Scientist: The target is 4a-hydroxytetrahydrobiopterin dehydratase from Verrucomicrobiota.

Target sequence: MKEALEGLLRASLPLPGVAAWSARLTDRSLASYCYTDWFNSKQAESVLNRLALAAESLDQHHLRPERLAWTFEHARILLARRSDGACLAFFVENRPETPLAALESLLEKFLGLDAAAK

Starting binder sequence: GLSALPEGSLARVEIYERGRKIGEFEAPPAQHFLLLGEEELVDFFVPPEDREAVREFLRAYSTPEGVAEVLREILEAVRRAQR

Here is the predicted structure of the unmutated complex.
């Protein structure tokens, strides 16, 4: 999974307004990348873990959230969560040129990745 | 797709299942920040005039009880939308 995910993201990123991404893989390992100096991998991974726990709480109440989107005045967090527990988050700025549709498409591709893929 | 930006000082979480929005929750940014837990990210997400108030709120309410309250509000908002 890690190579497939990193290959997918490397082919598409960087994109305007994307500060970072972070992921938790099926084996619980963490991956991330930061495109700005004011954001770091530990922060991106820590936030991902906290939001994944929040989504797991909703899942325990028989809601099956696949995507969550947080919108703040200046920024968004876009999260995708698979049924096998893998998660991917984008940390993005609220700019007119930020391609939200492209990011949503990447999240959908992530949801469809084969867990056994290299 | 994604909703427009929230009005004023509010923040919003939208929750989707299989491409369908199943709920949303609007609240001041500080409540959403209880879930994020990273005080250093306040500068990225919060306007300058609100940052210290959000940090003070996080220091006072970043407890299991505070986090559970926000999760309960999100759950209730989703359940209302499904009725």
């Amino acid at each position: 999974m890690k190579e497939a995910l990193e290959g997918l993201l490397r082919a598409s990123l960087p994109l305007p307004g994307v500060a970072a991404w972070s992921a938790r893989l099926t084996d619980r390992s963490l991956a991330s990348y930061c495109y700005t100096d004011w954001f770091n991998s530990k922060q991106a991974e820590s936030v991902l873990n906290r939001l994944a726990l929040a989504a797991e709480s909703l899942d325990q109440h028989h809601l099956r959230p696949e995507r969550l989107a947080w919108t703040f005045e200046h920024a968004r967090i876009l999260l995708a969560r698979r049924s096998d527990g893998a998660c991917l988050a984008f940390f993005v700025e609220n700019r007119p040129e930020t391609p939200l549709a492209a990011l949503e498409s990447l999240l959908e591709k992530f949801l469809g990745l084969d867990a056994a893929a290299k | 797709g994604l909703s427009a930006l929230p009005e004023g000082s509010l923040a919003r979480v939208e929750i989707y299942e299989r491409g369908r929005k199943i709920g949303e929750f609007e609240a001041p940014p500080a409540q959403h920040f209880l879930l994020l837990g990273e005080e250093e990210l306040v500068d990225f997400f919060v306007p300058p005039e609100d940052r210290e108030a959000v940090r003070e709120f996080l220091r006072a309410y970043s407890t299991p009880e505070g986090v559970a309250e926000v999760l309960r509000e999100i759950l209730e908002a989703v359940r209302r939308a499904q009725r």

Colleague: All structures and binding effects here come from computation, not measurement.

Scientist: What does Leu41Met, in the binder's second helix, do to affinity for the target?

Colleague: Nothing meaningful; predicted affinity holds steady. Methionine lies against target Phe39, Gln43 and Val47 just as leucine does, so either flexible hydrophobic chain seems to serve. Binder Glu40 loses its hydrogen bond to target Gln43 at no evident cost. Leucine stays.

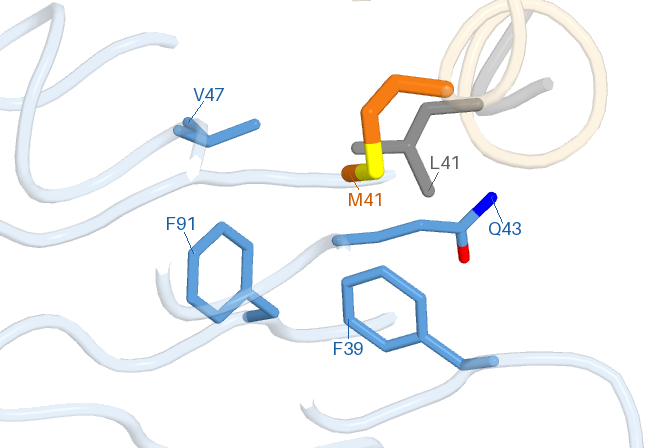
Leu41Met beside target Phe39, Gln43 and Val47, with the old side chain gray, the new one orange and target residues blue. These views use one predicted model apiece and draw its polar contacts as dashes; the text counts only contacts that most of the models share.

Scientist: How would you categorise His32Phe, in the binder's first helix?

Colleague: Strongly affinity-reducing, by prediction. Histidine rests against target Trp70 and Phe72, while the variant has no reliable modelled placement. Phenylalanine might seem suited to aromatic neighbours, but perhaps the site needs histidine's smaller size or polarity.

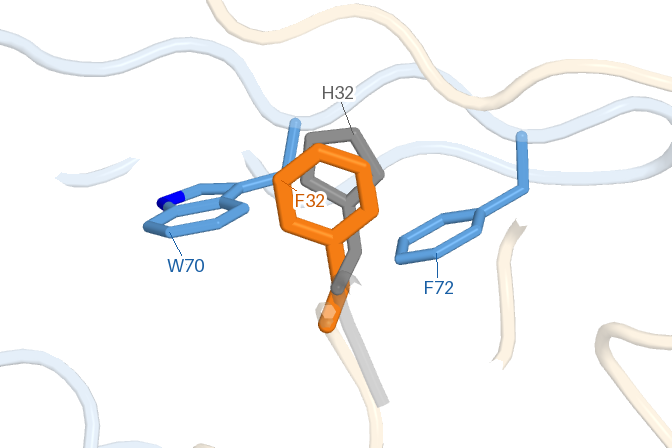
His32Phe with target Trp70 and Phe72.

Scientist: Does Phe44Lys, in the second helix, bind less well than the best design so far?

Colleague: No, it is predicted to bind about as well. Phenylalanine touches target Ala19, Trp38, Phe39, Ala75 and Glu93. Lysine keeps Trp38 and Phe39 and hydrogen-bonds to the Trp38 backbone, while binder Phe45 picks up both aromatics. That may offset the lost packing, but phenylalanine is retained.

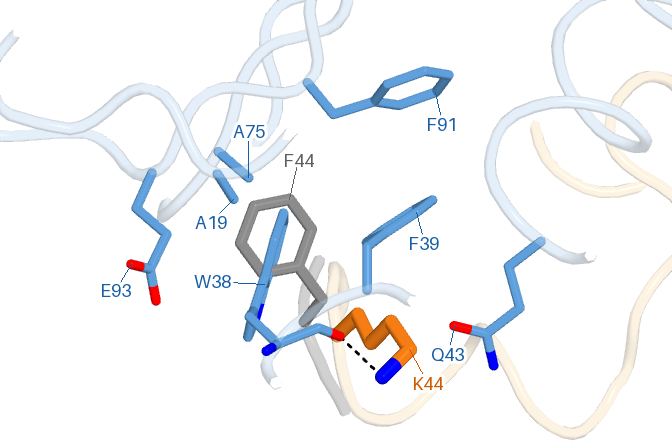
Phe44Lys among target Ala19, Trp38, Phe39, Ala75 and Glu93.

Scientist: Does Phe33Ile, in the first helix, improve complementarity?

Colleague: No, predicted binding worsens. Both side chains reach target Phe72, but isoleucine probably meets that ring less well than another flat ring does. Contacts also slip elsewhere, including binder Glu38 with target Val47 and binder Phe44 with target Ala19.

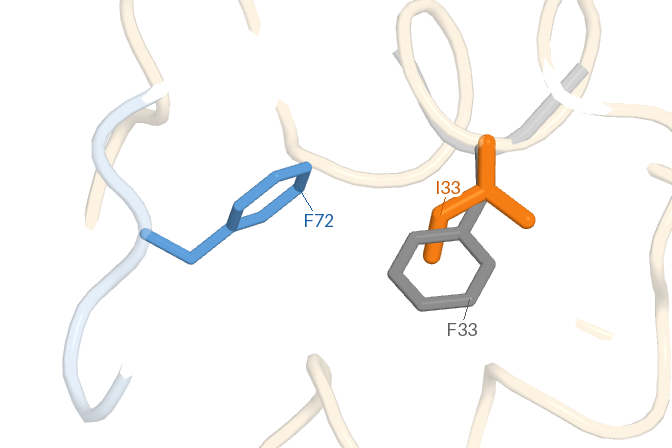
Phe33Ile next to target Phe72.

Scientist: How does His32Leu affect the thermodynamic favourability of binding?

Colleague: It goes down in the prediction, though less than with phenylalanine. Leucine still touches target Trp70 and Phe72. Contacts shift both ways elsewhere: binder Ser9 gains a hydrogen bond to target Glu73, while binder Val13 leaves target Leu68. Since both hydrophobic replacements do worse, I infer that histidine's shape or polarity matters.

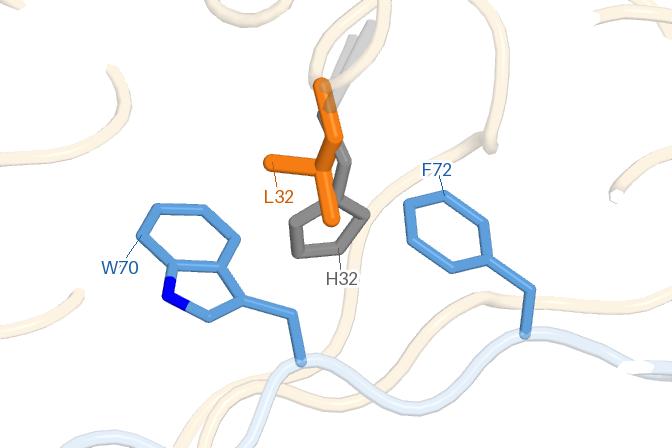
His32Leu with target Trp70 and Phe72.

Scientist: What does Leu36Ile, also in the first helix, do to affinity?

Colleague: It raises predicted affinity. Leucine touches target Leu51 and Ile77. Isoleucine keeps Ile77 and trades Leu51 for Val47 and Phe72, preserving the backbone hydrogen bond to target Arg50. Branching nearer the backbone apparently suits this hydrophobic patch. This becomes the best design so far.

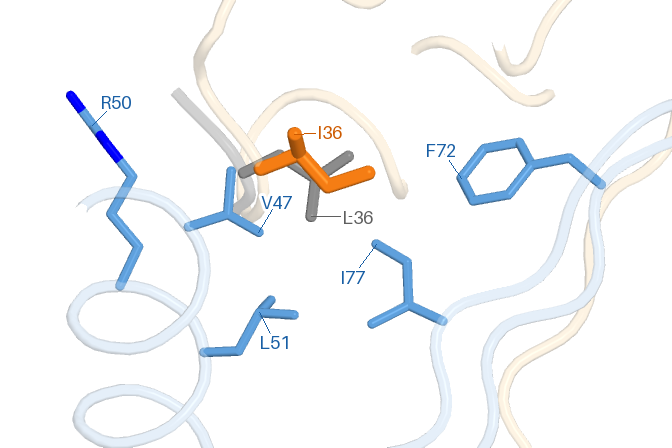
Leu36Ile among target Val47, Arg50, Leu51, Phe72 and Ile77.

Scientist: Which category does Phe44Glu fall into?

Colleague: Affinity-reducing, with a large predicted loss and no trustworthy bound arrangement. The phenylalanine it replaces sits in a mostly hydrophobic site that includes target Glu93. Since lysine is tolerated there, the trouble may be negative charge near Glu93, or a chain too short to pack as lysine does.

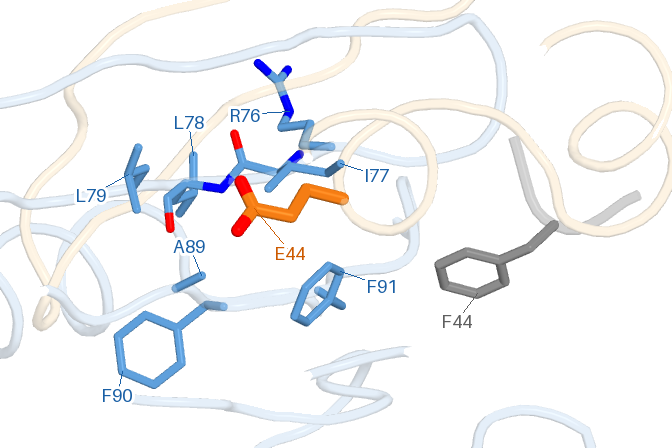
Phe44Glu laid onto the earlier design's pose, with target Arg76, Ile77 and Phe91 among the residues drawn.

Scientist: Does Val46Leu, in the loop after the second helix, bind less well than the best design so far?

Colleague: No, it is predicted to bind better. Valine only grazes target His74. The longer leucine reaches target Phe72, and its backbone hydrogen-bonds to His74. Binder Phe45 also gains a backbone hydrogen bond with His74, so the extra reach seems to seat this stretch more snugly. The best design so far now carries Leu36Ile and Val46Leu.

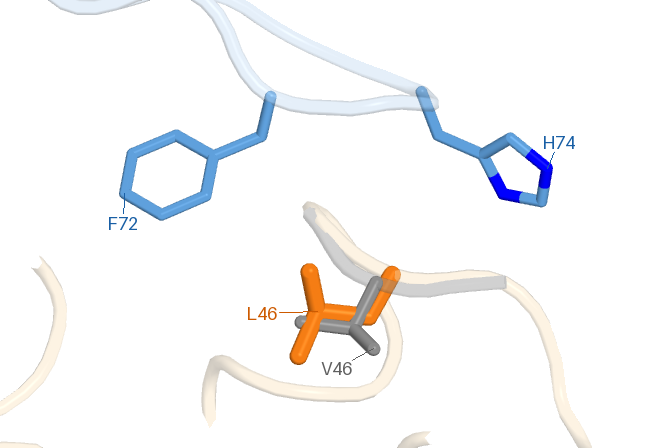
Val46Leu with target Phe72 and His74.

Scientist: Does Val78Thr, in the fourth helix, improve complementarity?

Colleague: No, predicted binding is essentially unchanged. Threonine has nearly valine's shape and touches target Leu63 as before, so a hydroxyl seems acceptable here. Binder Leu75 shifts from target Leu58 to Leu63. Valine stays.

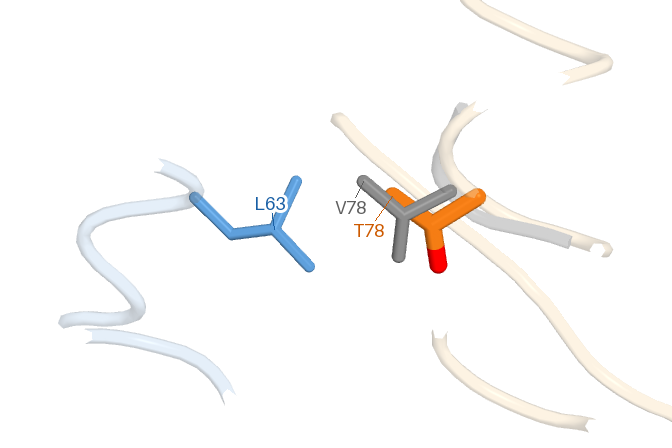
Val78Thr beside target Leu63.

Scientist: How does Glu17Asp, on the binder's first strand, affect the favourability of binding?

Colleague: It falls sharply in the prediction. Glutamate lies along target Arg64 and hydrogen-bonds to its backbone. Aspartate, one carbon shorter, loses those contacts and sits close to target Glu66. The same charge at a shorter reach probably swaps attraction for repulsion.

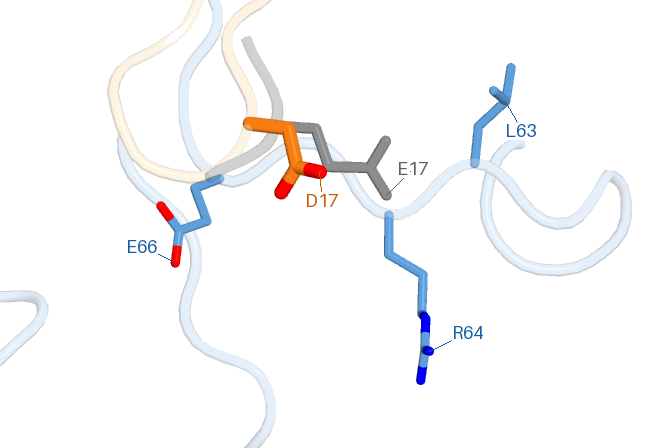
Glu17Asp near target Leu63, Arg64 and Glu66.

Scientist: What does Ile36Glu do to affinity?

Colleague: It greatly lowers predicted affinity, leaving the binder's placement uncertain. Isoleucine nestles among target Val47, Phe72 and Ile77. Burying a carboxylate there would mean stripping away its water, a cost that nearby target Arg50 apparently cannot repay.

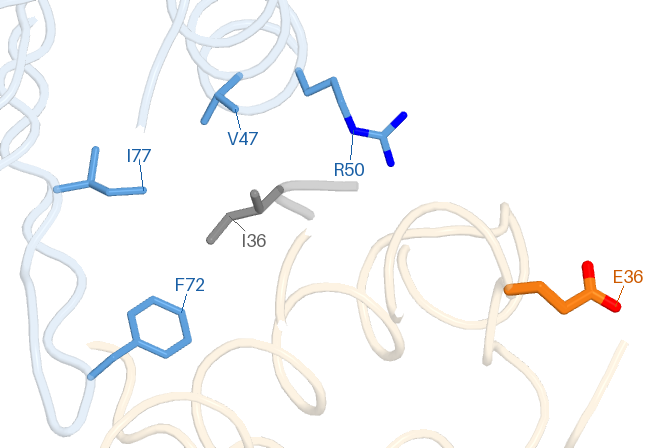
Ile36Glu laid onto the earlier design's pose, with target Val47, Arg50, Phe72 and Ile77.

Scientist: How would you categorise Ala11Glu, on the first strand?

Colleague: Heavily affinity-reducing, as computed. Glutamate touches target Phe72 as alanine does, but plausibly brings too much bulk and charge against that ring. Farther away, binder Glu38 and Leu41 lose packing with target Gln43, which may reflect a shifted fit.

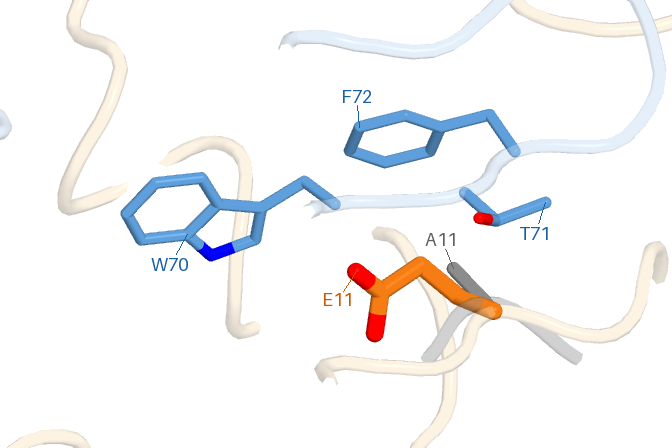
Ala11Glu beside target Trp70, Thr71 and Phe72.

Scientist: Does Tyr16Phe, on the same strand, bind less well than the best design so far?

Colleague: No, about as well, by prediction. Either ring lies against target Arg67, and the backbone hydrogen bonds with target Glu66 and Arg67 persist. The hydroxyl looks dispensable, but removing it gains nothing, so tyrosine stays.

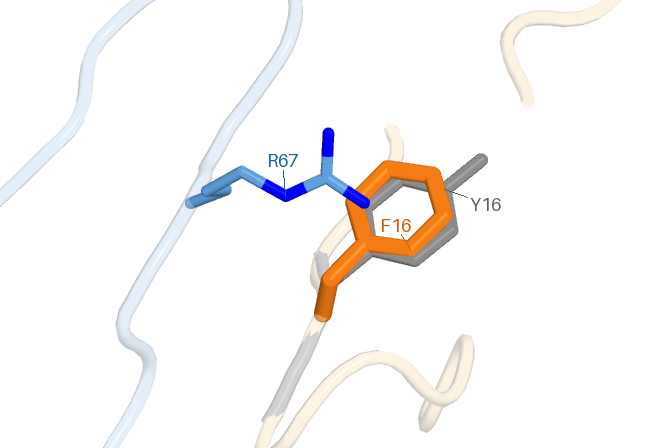
Tyr16Phe against target Arg67.

Scientist: Does Val13Leu, also on that strand, improve complementarity?

Colleague: No, modelled binding stays about the same. Leucine meets target Leu68 and Trp70 as valine does, and binder Leu35 gains contact with target Ala54. There seems to be room for an extra carbon but no reward for it, and valine remains.

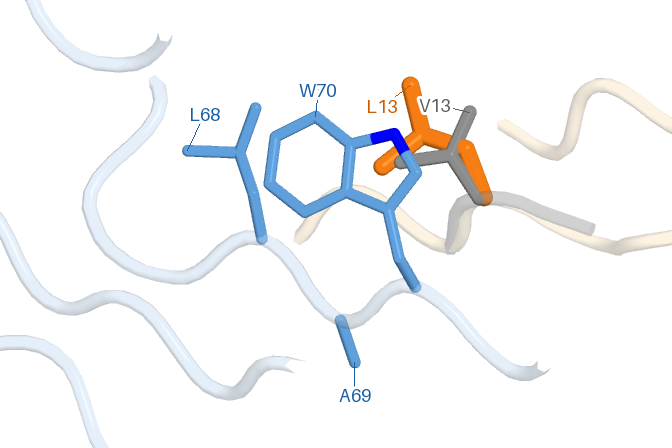
Val13Leu with target Leu68, Ala69 and Trp70.

Scientist: And how does Val13Glu affect the favourability of binding?

Colleague: It is largely unaffected in the prediction. Glutamate gives up target Leu68 but still lies against target Trp70 and hydrogen-bonds to it, while binder His32 loses its packing there. Finding a polar partner may be what makes the charge tolerable. Again valine is kept.

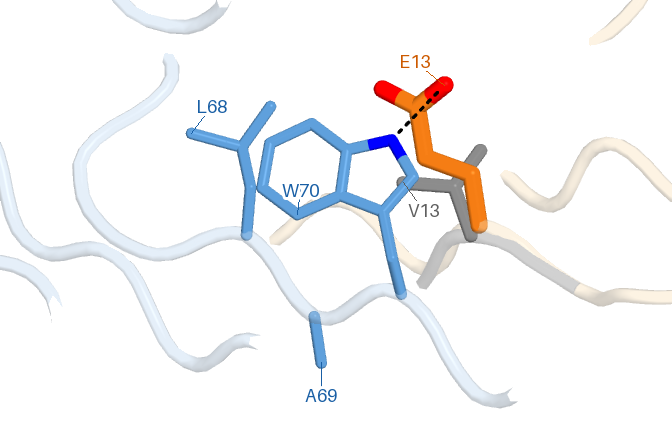
Val13Glu with target Leu68, Ala69 and Trp70.

Scientist: What does the neighbouring edit, Glu14Tyr, do to affinity?

Colleague: It lowers predicted affinity substantially, and no dependable complex emerges. Glutamate's contact is a backbone hydrogen bond with target Ala69, which tyrosine could in principle also make, so the contacts don't explain this loss.

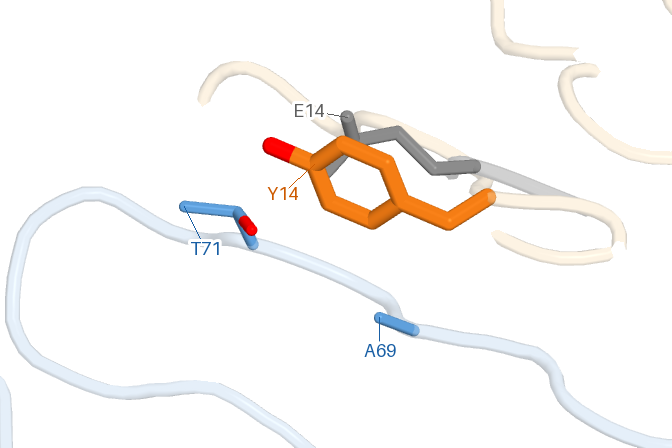
Glu14Tyr near target Ala69 and Thr71.

Scientist: Where would you class Glu40Lys, in the second helix?

Colleague: As affinity-neutral, by prediction. Both side chains merely brush target Gln43, which probably explains why reversing the charge matters so little. Binder His32 gains a hydrogen bond to target Trp70 without evident benefit. The edit is not carried forward.

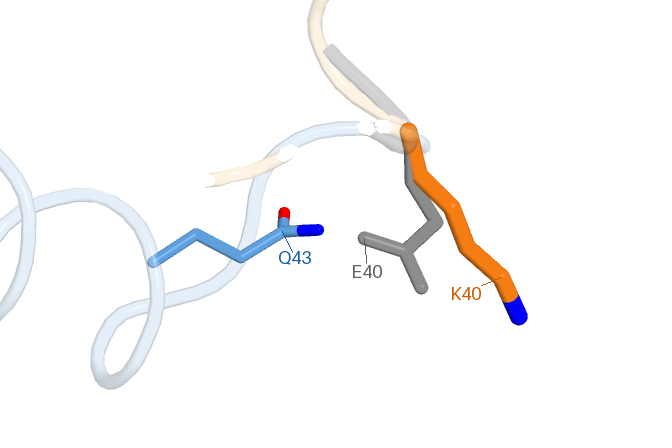
Glu40Lys near target Gln43.

Scientist: Does Gly37Leu, in the loop after the first helix, bind less well than the best design so far?

Colleague: Yes, it is predicted to bind far less well. Glycine hardly meets target Arg50. Leucine makes a backbone hydrogen bond to it, but binder Leu34 loses its own. Glycine can adopt backbone angles that strain other residues, and this turn may depend on that freedom.

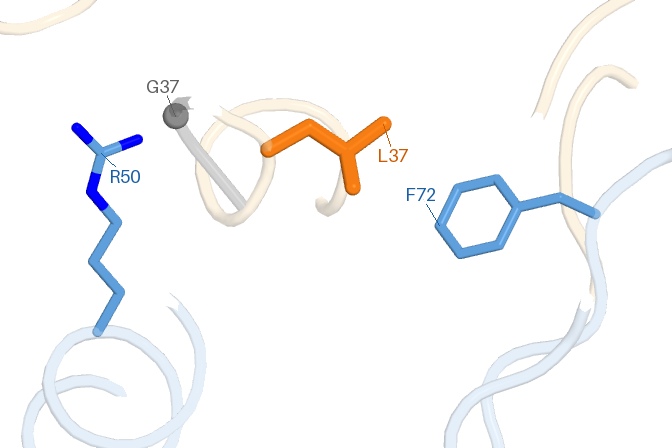
Gly37Leu with target Arg50 and Phe72.

Scientist: Does Tyr16Asp improve complementarity?

Colleague: No, predicted binding worsens greatly, with no convincing docked structure. Tyrosine lies against target Arg67, and an opposite charge is apparently no substitute. As phenylalanine is tolerated, the ring probably matters. Aspartate also favours strands poorly and could disturb the backbone pairing with target Glu66 and Arg67.

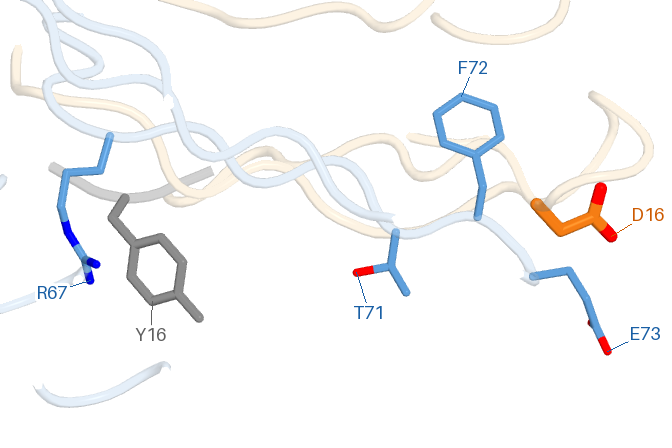
Tyr16Asp laid onto the earlier design's pose, with target Arg67, Thr71, Phe72 and Glu73.

Scientist: Which design comes out best overall?

Colleague: The one carrying Leu36Ile and Val46Leu. It is predicted to bind far better than the start, and its interface is modelled with confidence.

Final binder sequence: GLSALPEGSLARVEIYERGRKIGEFEAPPAQHFLLIGEEELVDFFLPPEDREAVREFLRAYSTPEGVAEVLREILEAVRRAQR

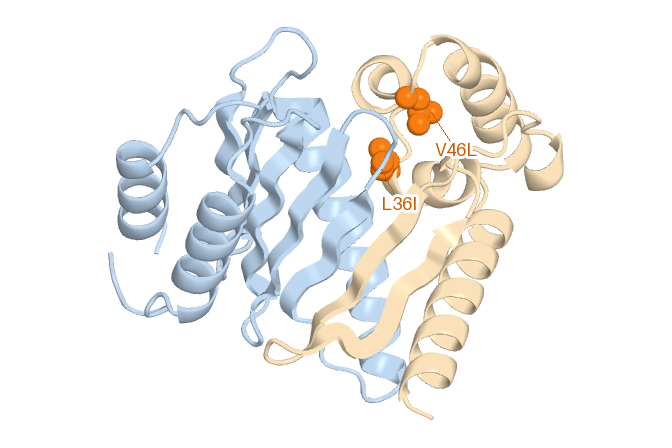
The whole final complex, with the target pale blue, the binder pale orange and side chains that differ from the start as orange spheres.

Scientist: So what does this target want from a binder?

Colleague: The predictions favor a strand paired with the target's backbone from Glu66 to Thr71, alongside close hydrophobic packing around target Phe72. On the binder's strand, they favor small Ala11, Glu14 over tyrosine, an aromatic ring at 16 against target Arg67, and glutamate's full reach at 17.

Around target Phe72, they favor binder His32, aromatic Phe33, branched Ile36 and the longer Leu46, with Gly37 kept in the turn. Binder Phe44 and Phe45 extend the packing toward target Phe39 and Ala75, although lysine can stand in at 44. The binder's fourth helix lays hydrophobic side chains along target Ala54, Leu58 and Leu63. Binder positions 13, 40, 41 and 78 accept the replacements tried, without gain.

The edits to avoid, on these predictions, are glutamate at binder 11, 36 or 44, aspartate at 16 or 17, phenylalanine or leucine at 32, isoleucine at 33, tyrosine at 14 and leucine at 37.